# An antibody Fv against a DUF6664 protein, one mutation at a time

The target was a DUF6664 domain-containing protein from Eubacteriales, and its sequence may represent one domain of the full protein.

Target sequence: MAKDLSFSTFLDEYDTDFFDYLSKTSTACHSETRYKELTEKIKTLYEQYPNVRKVLDVDRPCELSAEECTALSEVLKCKNEIANLELKEVYFKGCIDCVSYLKKLSIL

The site was a largely helical surface mixing charged and nonpolar side chains. The binder was an antibody Fv of 232 residues.

Starting design: VH: QVQLQQSGPRLVRPSQTLSLTCAISGDSVTRRSSAWSWIRQSPSRGLEWLGRTSLYDGWLNDYAVSVKSRITVNPDTSRNQFTLQLNSVTPEDTALYYCARTDRSDPGSAIWGQGTLVTVSS VL: QSALTQPASVSGSPGQSITISCTGTSSNIGYDGYVSWYQQHPDKAPKVLLYEVSKRASGVSSRFSGSKSGNTASLTISGLQAEDQADYHCSSEDFYFRIVFGGGTKLTVL

Binder residues carry H: for the heavy chain or L: for the light chain, and target residues have no prefix. Numbering is sequential along each chain and follows no antibody scheme. Every structure and binding outcome here was computed, and none was measured.

## The CDR-H2 edge and CDR-L3

With H:W59T, the predicted interaction was essentially undisturbed. In CDR-H2, H:Trp59 had rested against His30, hydrogen-bonded to it and made a backbone hydrogen bond to Tyr35. Threonine only grazed Thr39, while H:Arg104 gained packing against Asp57. The tryptophan's contacts were apparently either dispensable or offset by that gain. The starting design remained the best design so far.

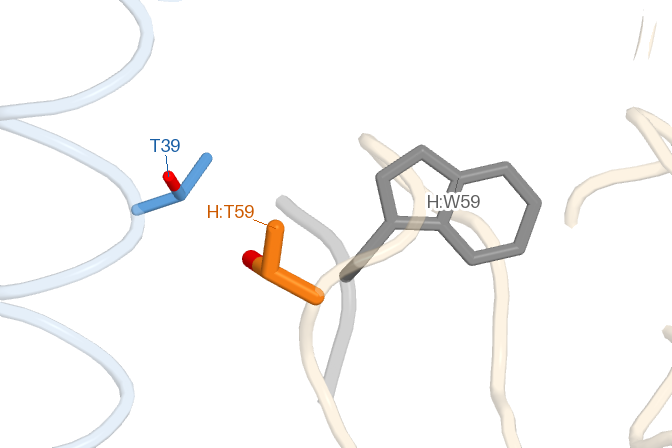
H:W59T near Thr39, with the old binder laid onto the new pose, the old side chain in gray, the new one in orange and the target in blue. Each close-up shows one of several predicted models, with close polar atoms joined by dashes; some don't hold up in repeat predictions, and the text doesn't count them.

If I had to sum up the prediction for L:F97S in a word, it would be worse, and by a wide margin. In CDR-L3, L:Phe97 had nestled against Pro50, Arg53, Lys54 and Val58. The serine design could not be placed reliably on the target. A small hydroxyl side chain probably could not cover the proline, valine and aliphatic stems of the basic residues as a ring did.

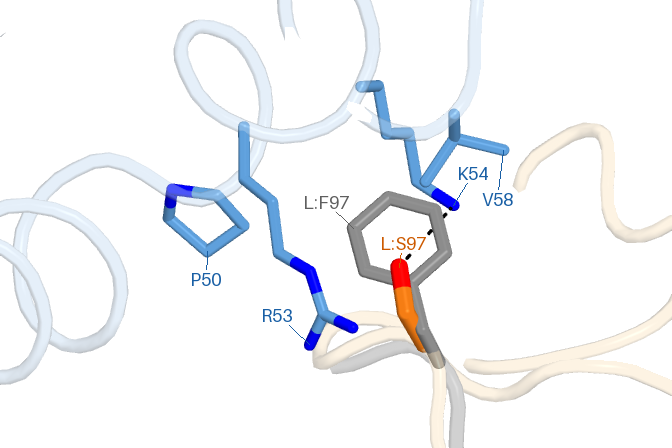
L:F97S beside Pro50, Arg53, Lys54 and Val58.

On this prediction, L:F97E would make binding far weaker. Glutamate was longer than serine, and might have paired with Arg53 or Lys54, but it too gave no dependable pose. Together, these mutations suggested that the patch needed nonpolar coverage, for which a complementary charge was no substitute. L:Phe97 stayed.

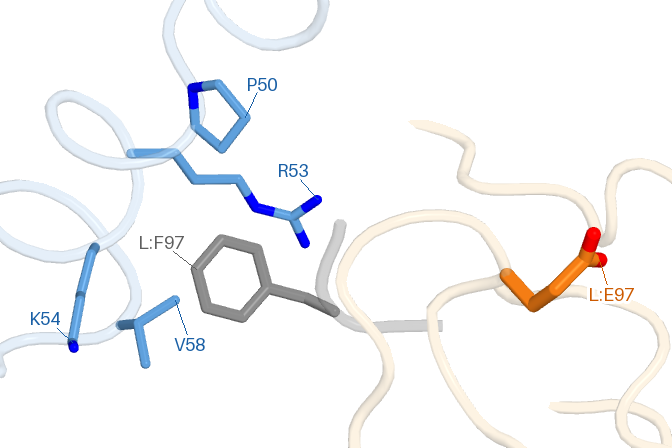
L:F97E laid onto the earlier design's pose, with Pro50, Arg53, Lys54 and Val58.

## CDR-H3 and the first loop of each chain

Consider H:R104K, which tended to improve modelled binding. In CDR-H3, H:Arg104 had donated a hydrogen bond to the backbone of Asp57, and lysine did the same. The positive charge was retained on a smaller end group, but the contacts did not explain the gain. This became the best design so far, and H:Lys104 was carried forward.

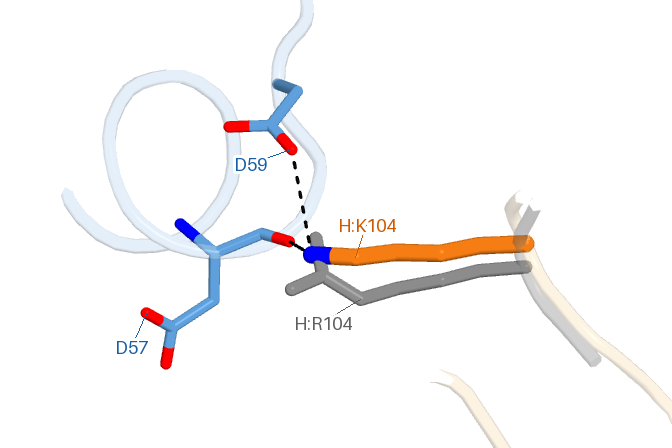
H:R104K beside Asp57 and Asp59.

Taken alone, L:Y31N was expected to leave binding about as tight as in the best design so far. In CDR-L1, L:Tyr31 had hydrogen-bonded to Asn51, whereas the shorter asparagine made no lasting contact with the target. That bond seemed to contribute little, perhaps because water could satisfy the same groups. Tyrosine was retained.

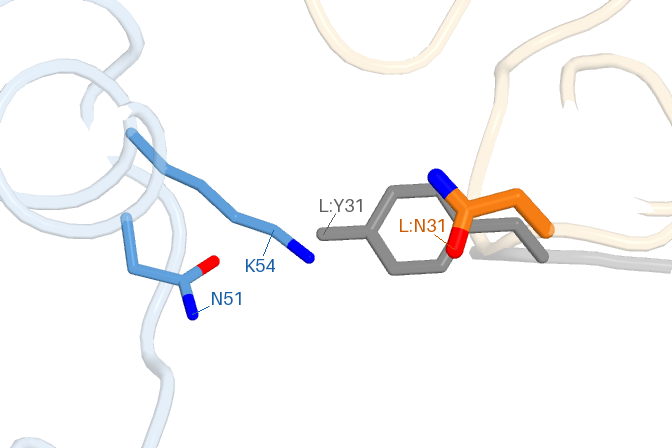
L:Y31N near Asn51 and Lys54.

It seemed from the model that the H:R32L design bound less strongly than the best design so far. In CDR-H1, H:Arg32 had hydrogen-bonded to Ser23 and Ser26 and formed a salt bridge with Glu86. Leucine found no consistent partner, presumably because its side chain offered neither charge nor hydrogen-bond donors to this polar patch. The mutation was dropped.

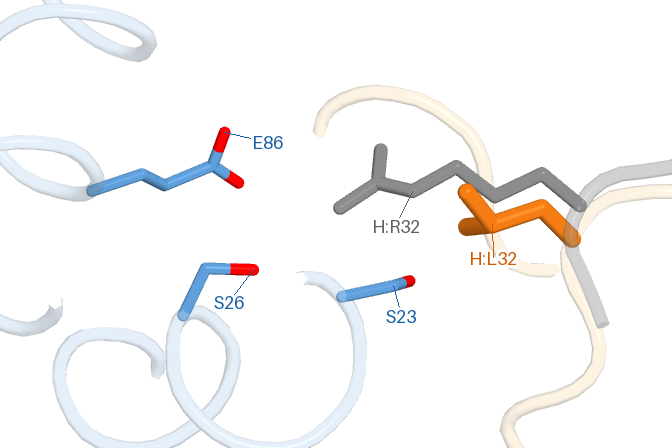
H:R32L with Ser23, Ser26 and Glu86.

## Charged positions in CDR-L3, CDR-H2 and CDR-L1

Due to L:R98Q, the predicted interaction was undermined. L:Arg98 had made no persistent target contact, yet with glutamine the pose became uncertain. Direct contacts did not account for this. The arginine may have supported the shape of CDR-L3 next to L:Phe97, and it was kept.

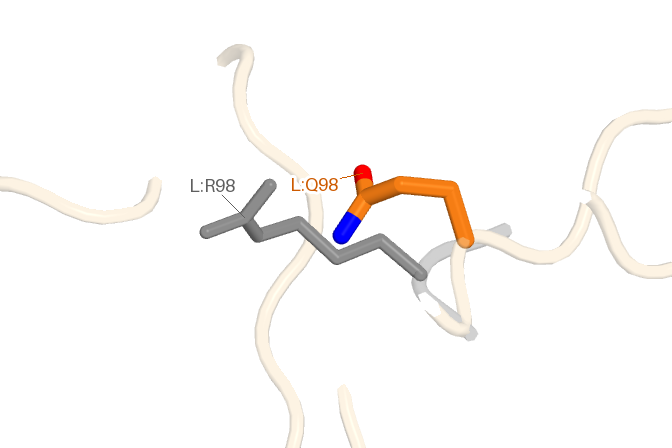
L:R98Q, with no target residue near enough to be drawn.

In a word, the computed result for H:R52P was worse, and greatly so. In CDR-H2, H:Arg52 had sat close to Arg53, a potentially repulsive pairing of positive charges. Proline removed that pairing but left no trustworthy pose. It restricts the backbone and lacks an amide hydrogen, so it may have distorted the base of the loop. Arginine stayed, although this design could not show whether its charge was useful.

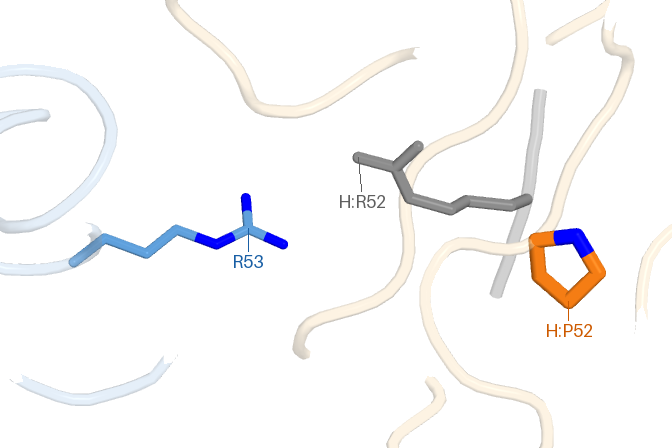
H:R52P next to Arg53.

As predicted here, L:D32N would weaken binding. In CDR-L1, L:Asp32 had formed a salt bridge with Lys54, and the asparagine design did not settle into a clear pose. Because asparagine kept nearly the same size and shape, the missing negative charge was the likeliest cause. Aspartate was retained.

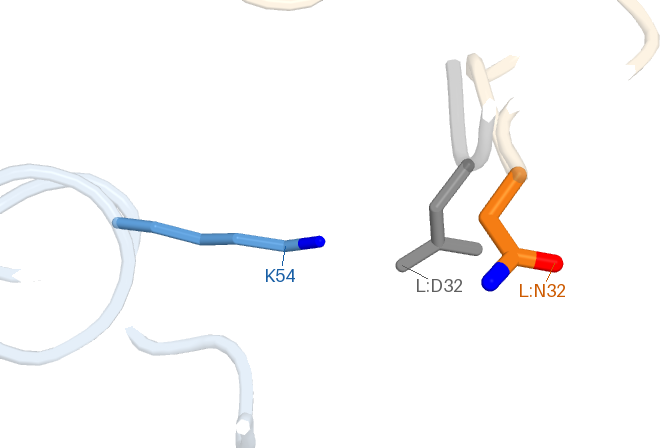
L:D32N next to Lys54.

Next came L:Y31K, which tended to leave predicted binding alone. The tyrosine's hydrogen bond to Asn51 disappeared, and the new lysine lay near the like charge of Lys54. As with asparagine, there was no evident cost, suggesting that this position was much more permissive than neighbouring L:Asp32. The best design so far kept its tyrosine.

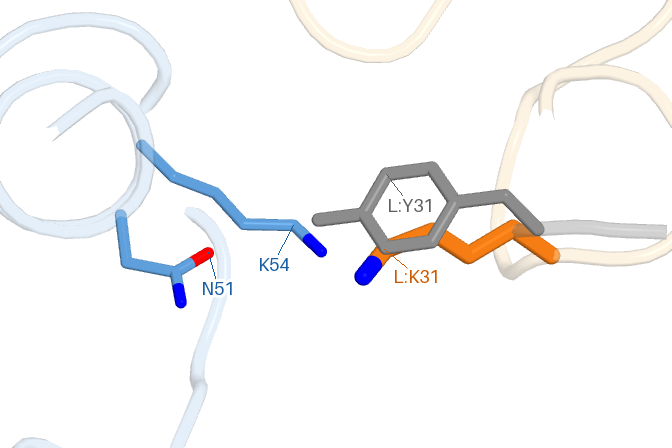
L:Y31K with Asn51 and Lys54.

## The heavy-chain loops along the helical face

On its own, L:L60's heavy-chain counterpart in numbering, position H:60, was changed by H:L60E, a design predicted to bind far less tightly than the best design so far. In CDR-H2, H:Leu60 had lain against Tyr46 and Arg53. Glutamate gave no reliable pose, despite the positive charge nearby. It probably lost the nonpolar packing and put a carboxylate where shedding water was costly. Leucine stayed.

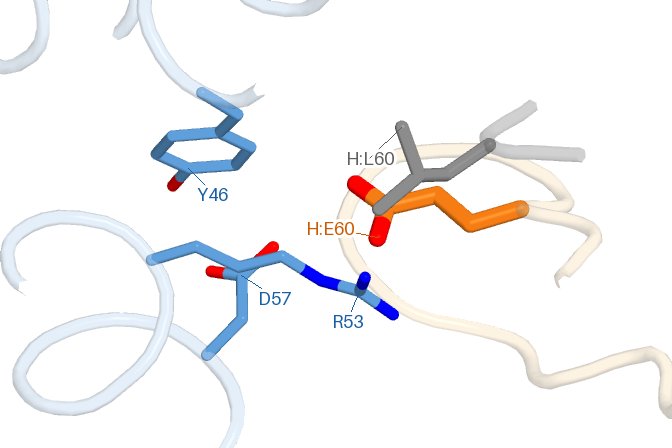
H:L60E among Tyr46, Arg53 and Asp57.

The H:R31S design appeared, in the prediction, to hold the target less strongly than the best design so far. In CDR-H1, H:Arg31 had formed a salt bridge with Asp20, and with serine the binder's placement became doubtful. Serine had neither the reach nor the charge for that pairing, which plausibly explained the decline. It was not carried forward.

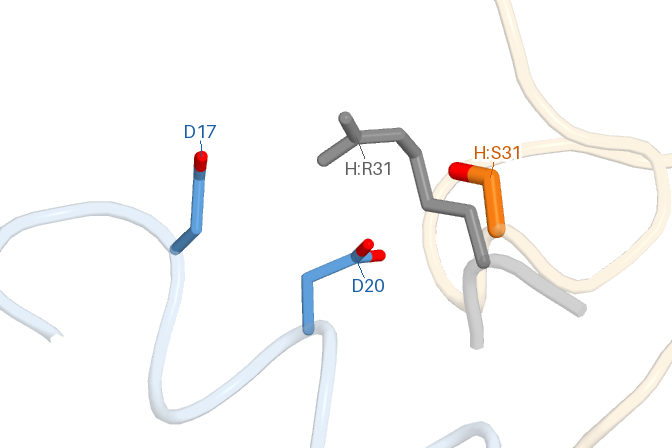
H:R31S near Asp17 and Asp20.

Due to H:G58I, the modelled interaction was reinforced. In CDR-H2, H:Gly58 had only brushed Tyr35 and Thr39. Isoleucine fitted against Thr39, Ile42 and Lys43, and H:Leu60 also gained packing against Lys43. The branched nonpolar side chain seemed to fill space along the helix that glycine had left empty. This became the best design so far, carrying both H:Ile58 and H:Lys104.

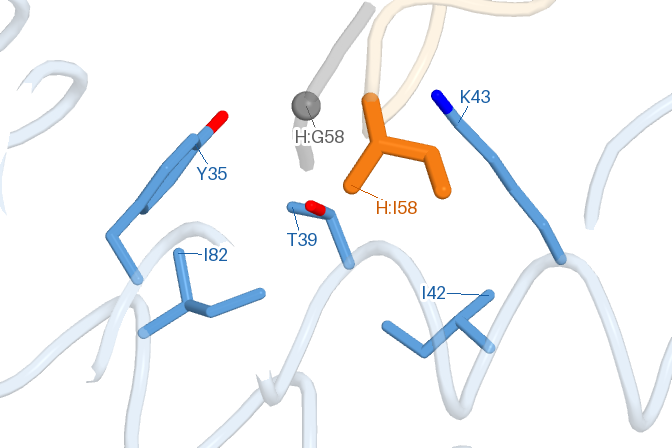
H:G58I with Tyr35, Thr39, Ile42, Lys43 and Ile82.

My one word for the predicted effect of H:K104F would be better. The lysine's hydrogen bond to the Asp57 backbone gave way to a ring resting on Val58, while H:Ile58 lost its contact with Lys43. Covering valine was apparently worth more than the polar bond, and removing a positive charge near Arg53 and Arg60 may also have helped. H:Phe104 joined H:Ile58 in the best design so far.

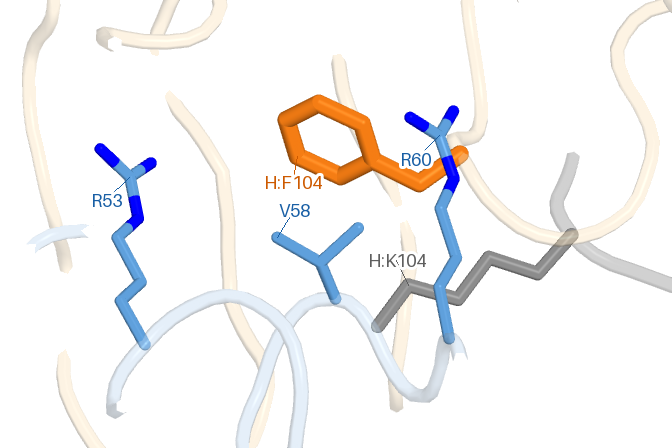
H:K104F with Arg53, Val58 and Arg60, the old binder laid onto the new pose.

## Around Pro50, Ile42 and Arg60

On this prediction, L:Y96K would make binding much weaker. In CDR-L3, L:Tyr96 had leaned on Pro50. Lysine still touched the proline and added a salt bridge to Glu47 and a hydrogen bond to its backbone. However, L:Tyr31 lost its hydrogen bond to Asn51, and L:Phe95 no longer packed against that residue. The new polar contacts probably could not repay the loss of a ring against proline and the disturbance nearby. Tyrosine stayed.

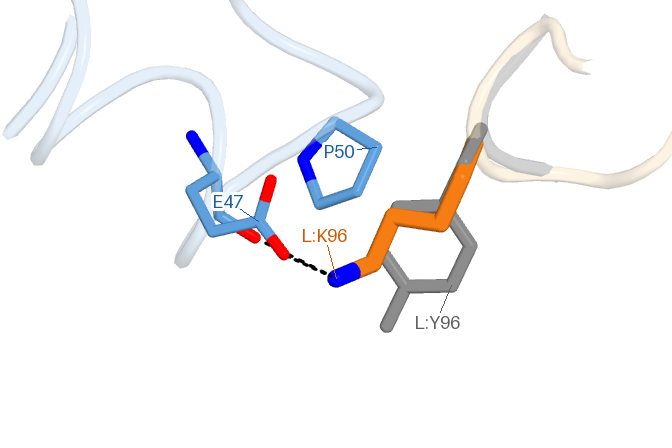
L:Y96K beside Glu47 and Pro50.

Consider H:I58W, which sharply worsened computed binding. Isoleucine had sat against Thr39 and Ile42. Tryptophan kept Ile42 but left Thr39 for Lys79 and Ile82, and H:Leu60 lost its packing against Arg53. Set beside glycine and isoleucine, this suggested a space of limited size, in which an indole unsettled the neighbouring fit. Isoleucine was kept.

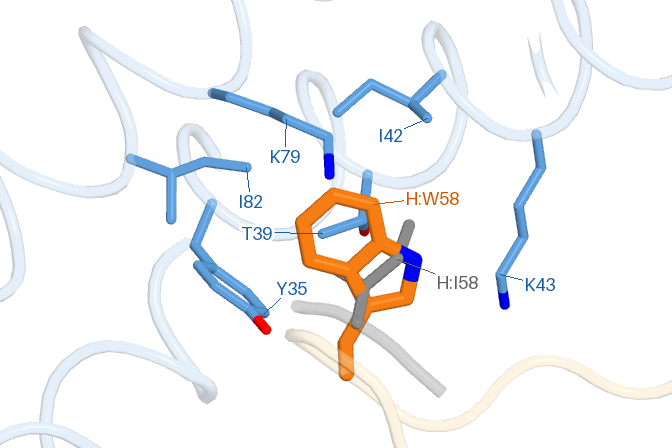
H:I58W among Tyr35, Thr39, Ile42, Lys43, Lys79 and Ile82.

Taken alone, the L:Y34K design was expected to bind far less tightly than the best design so far. In CDR-L1, L:Tyr34 had lain against Arg60, whereas lysine merely skimmed Val58. L:Tyr31 gained a hydrogen bond to Lys54, but H:Phe104 lost its hold on Val58. An aromatic face suits arginine's flat guanidinium group, and replacing it with a positive charge likely disrupted this corner of the interface. The mutation was dropped.

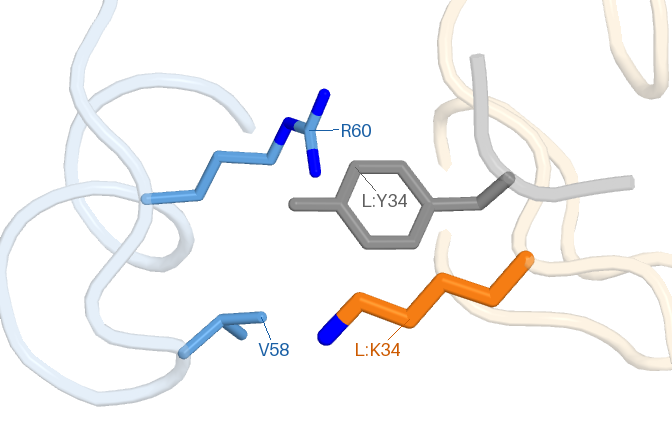
L:Y34K near Val58 and Arg60.

## The whole interface

The best design overall differed from the start by H:G58I and H:R104F, the latter reached by way of lysine. Its predicted binding ranked far above that of the starting design, and its interface was modelled with confidence.

Final design: VH: QVQLQQSGPRLVRPSQTLSLTCAISGDSVTRRSSAWSWIRQSPSRGLEWLGRTSLYDIWLNDYAVSVKSRITVNPDTSRNQFTLQLNSVTPEDTALYYCARTDFSDPGSAIWGQGTLVTVSS VL: QSALTQPASVSGSPGQSITISCTGTSSNIGYDGYVSWYQQHPDKAPKVLLYEVSKRASGVSSRFSGSKSGNTASLTISGLQAEDQADYHCSSEDFYFRIVFGGGTKLTVL

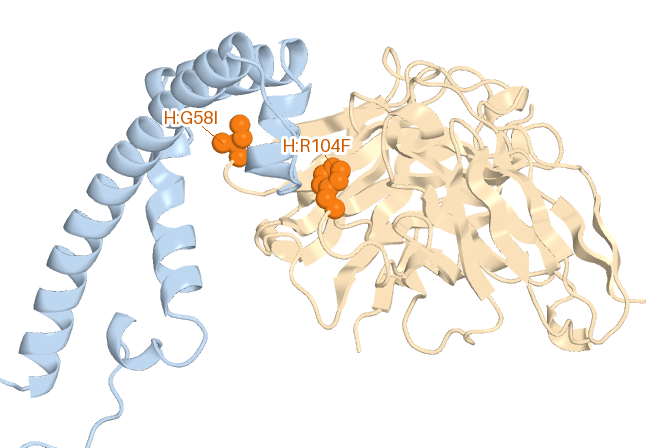
The final complex, with the target in pale blue, the binder in pale orange and the side chains that differ from the start as orange spheres.

The predictions favored a binder that covered this target's nonpolar patches with well-sized side chains. That meant aromatic rings at L:Phe97 over Pro50, Arg53, Lys54 and Val58, at L:Tyr96 against Pro50, at L:Tyr34 against Arg60 and at H:Phe104 against Val58. In CDR-H2 it meant medium aliphatic residues, with H:Ile58 on Thr39 and Ile42, and H:Leu60 on Lys43, Tyr46 and Arg53.

Around that packing, the models favored an acid at L:Asp32 facing Lys54. They also paired L:Glu93 with Arg60, H:Asp62 with Arg53 and H:Asp57 with Lys79, although no mutation tested those bridges. H:Arg31, H:Arg32 and L:Arg98 were preferred to their replacements, even though none held a steady contact in the final complex. H:Trp59 and L:Tyr31 tolerated the changes tried.

The predictions argued against small polar or charged replacements for the packing residues, even when an opposite charge lay nearby. They also disfavored proline in place of H:Arg52, and a side chain as bulky as tryptophan in place of H:Ile58.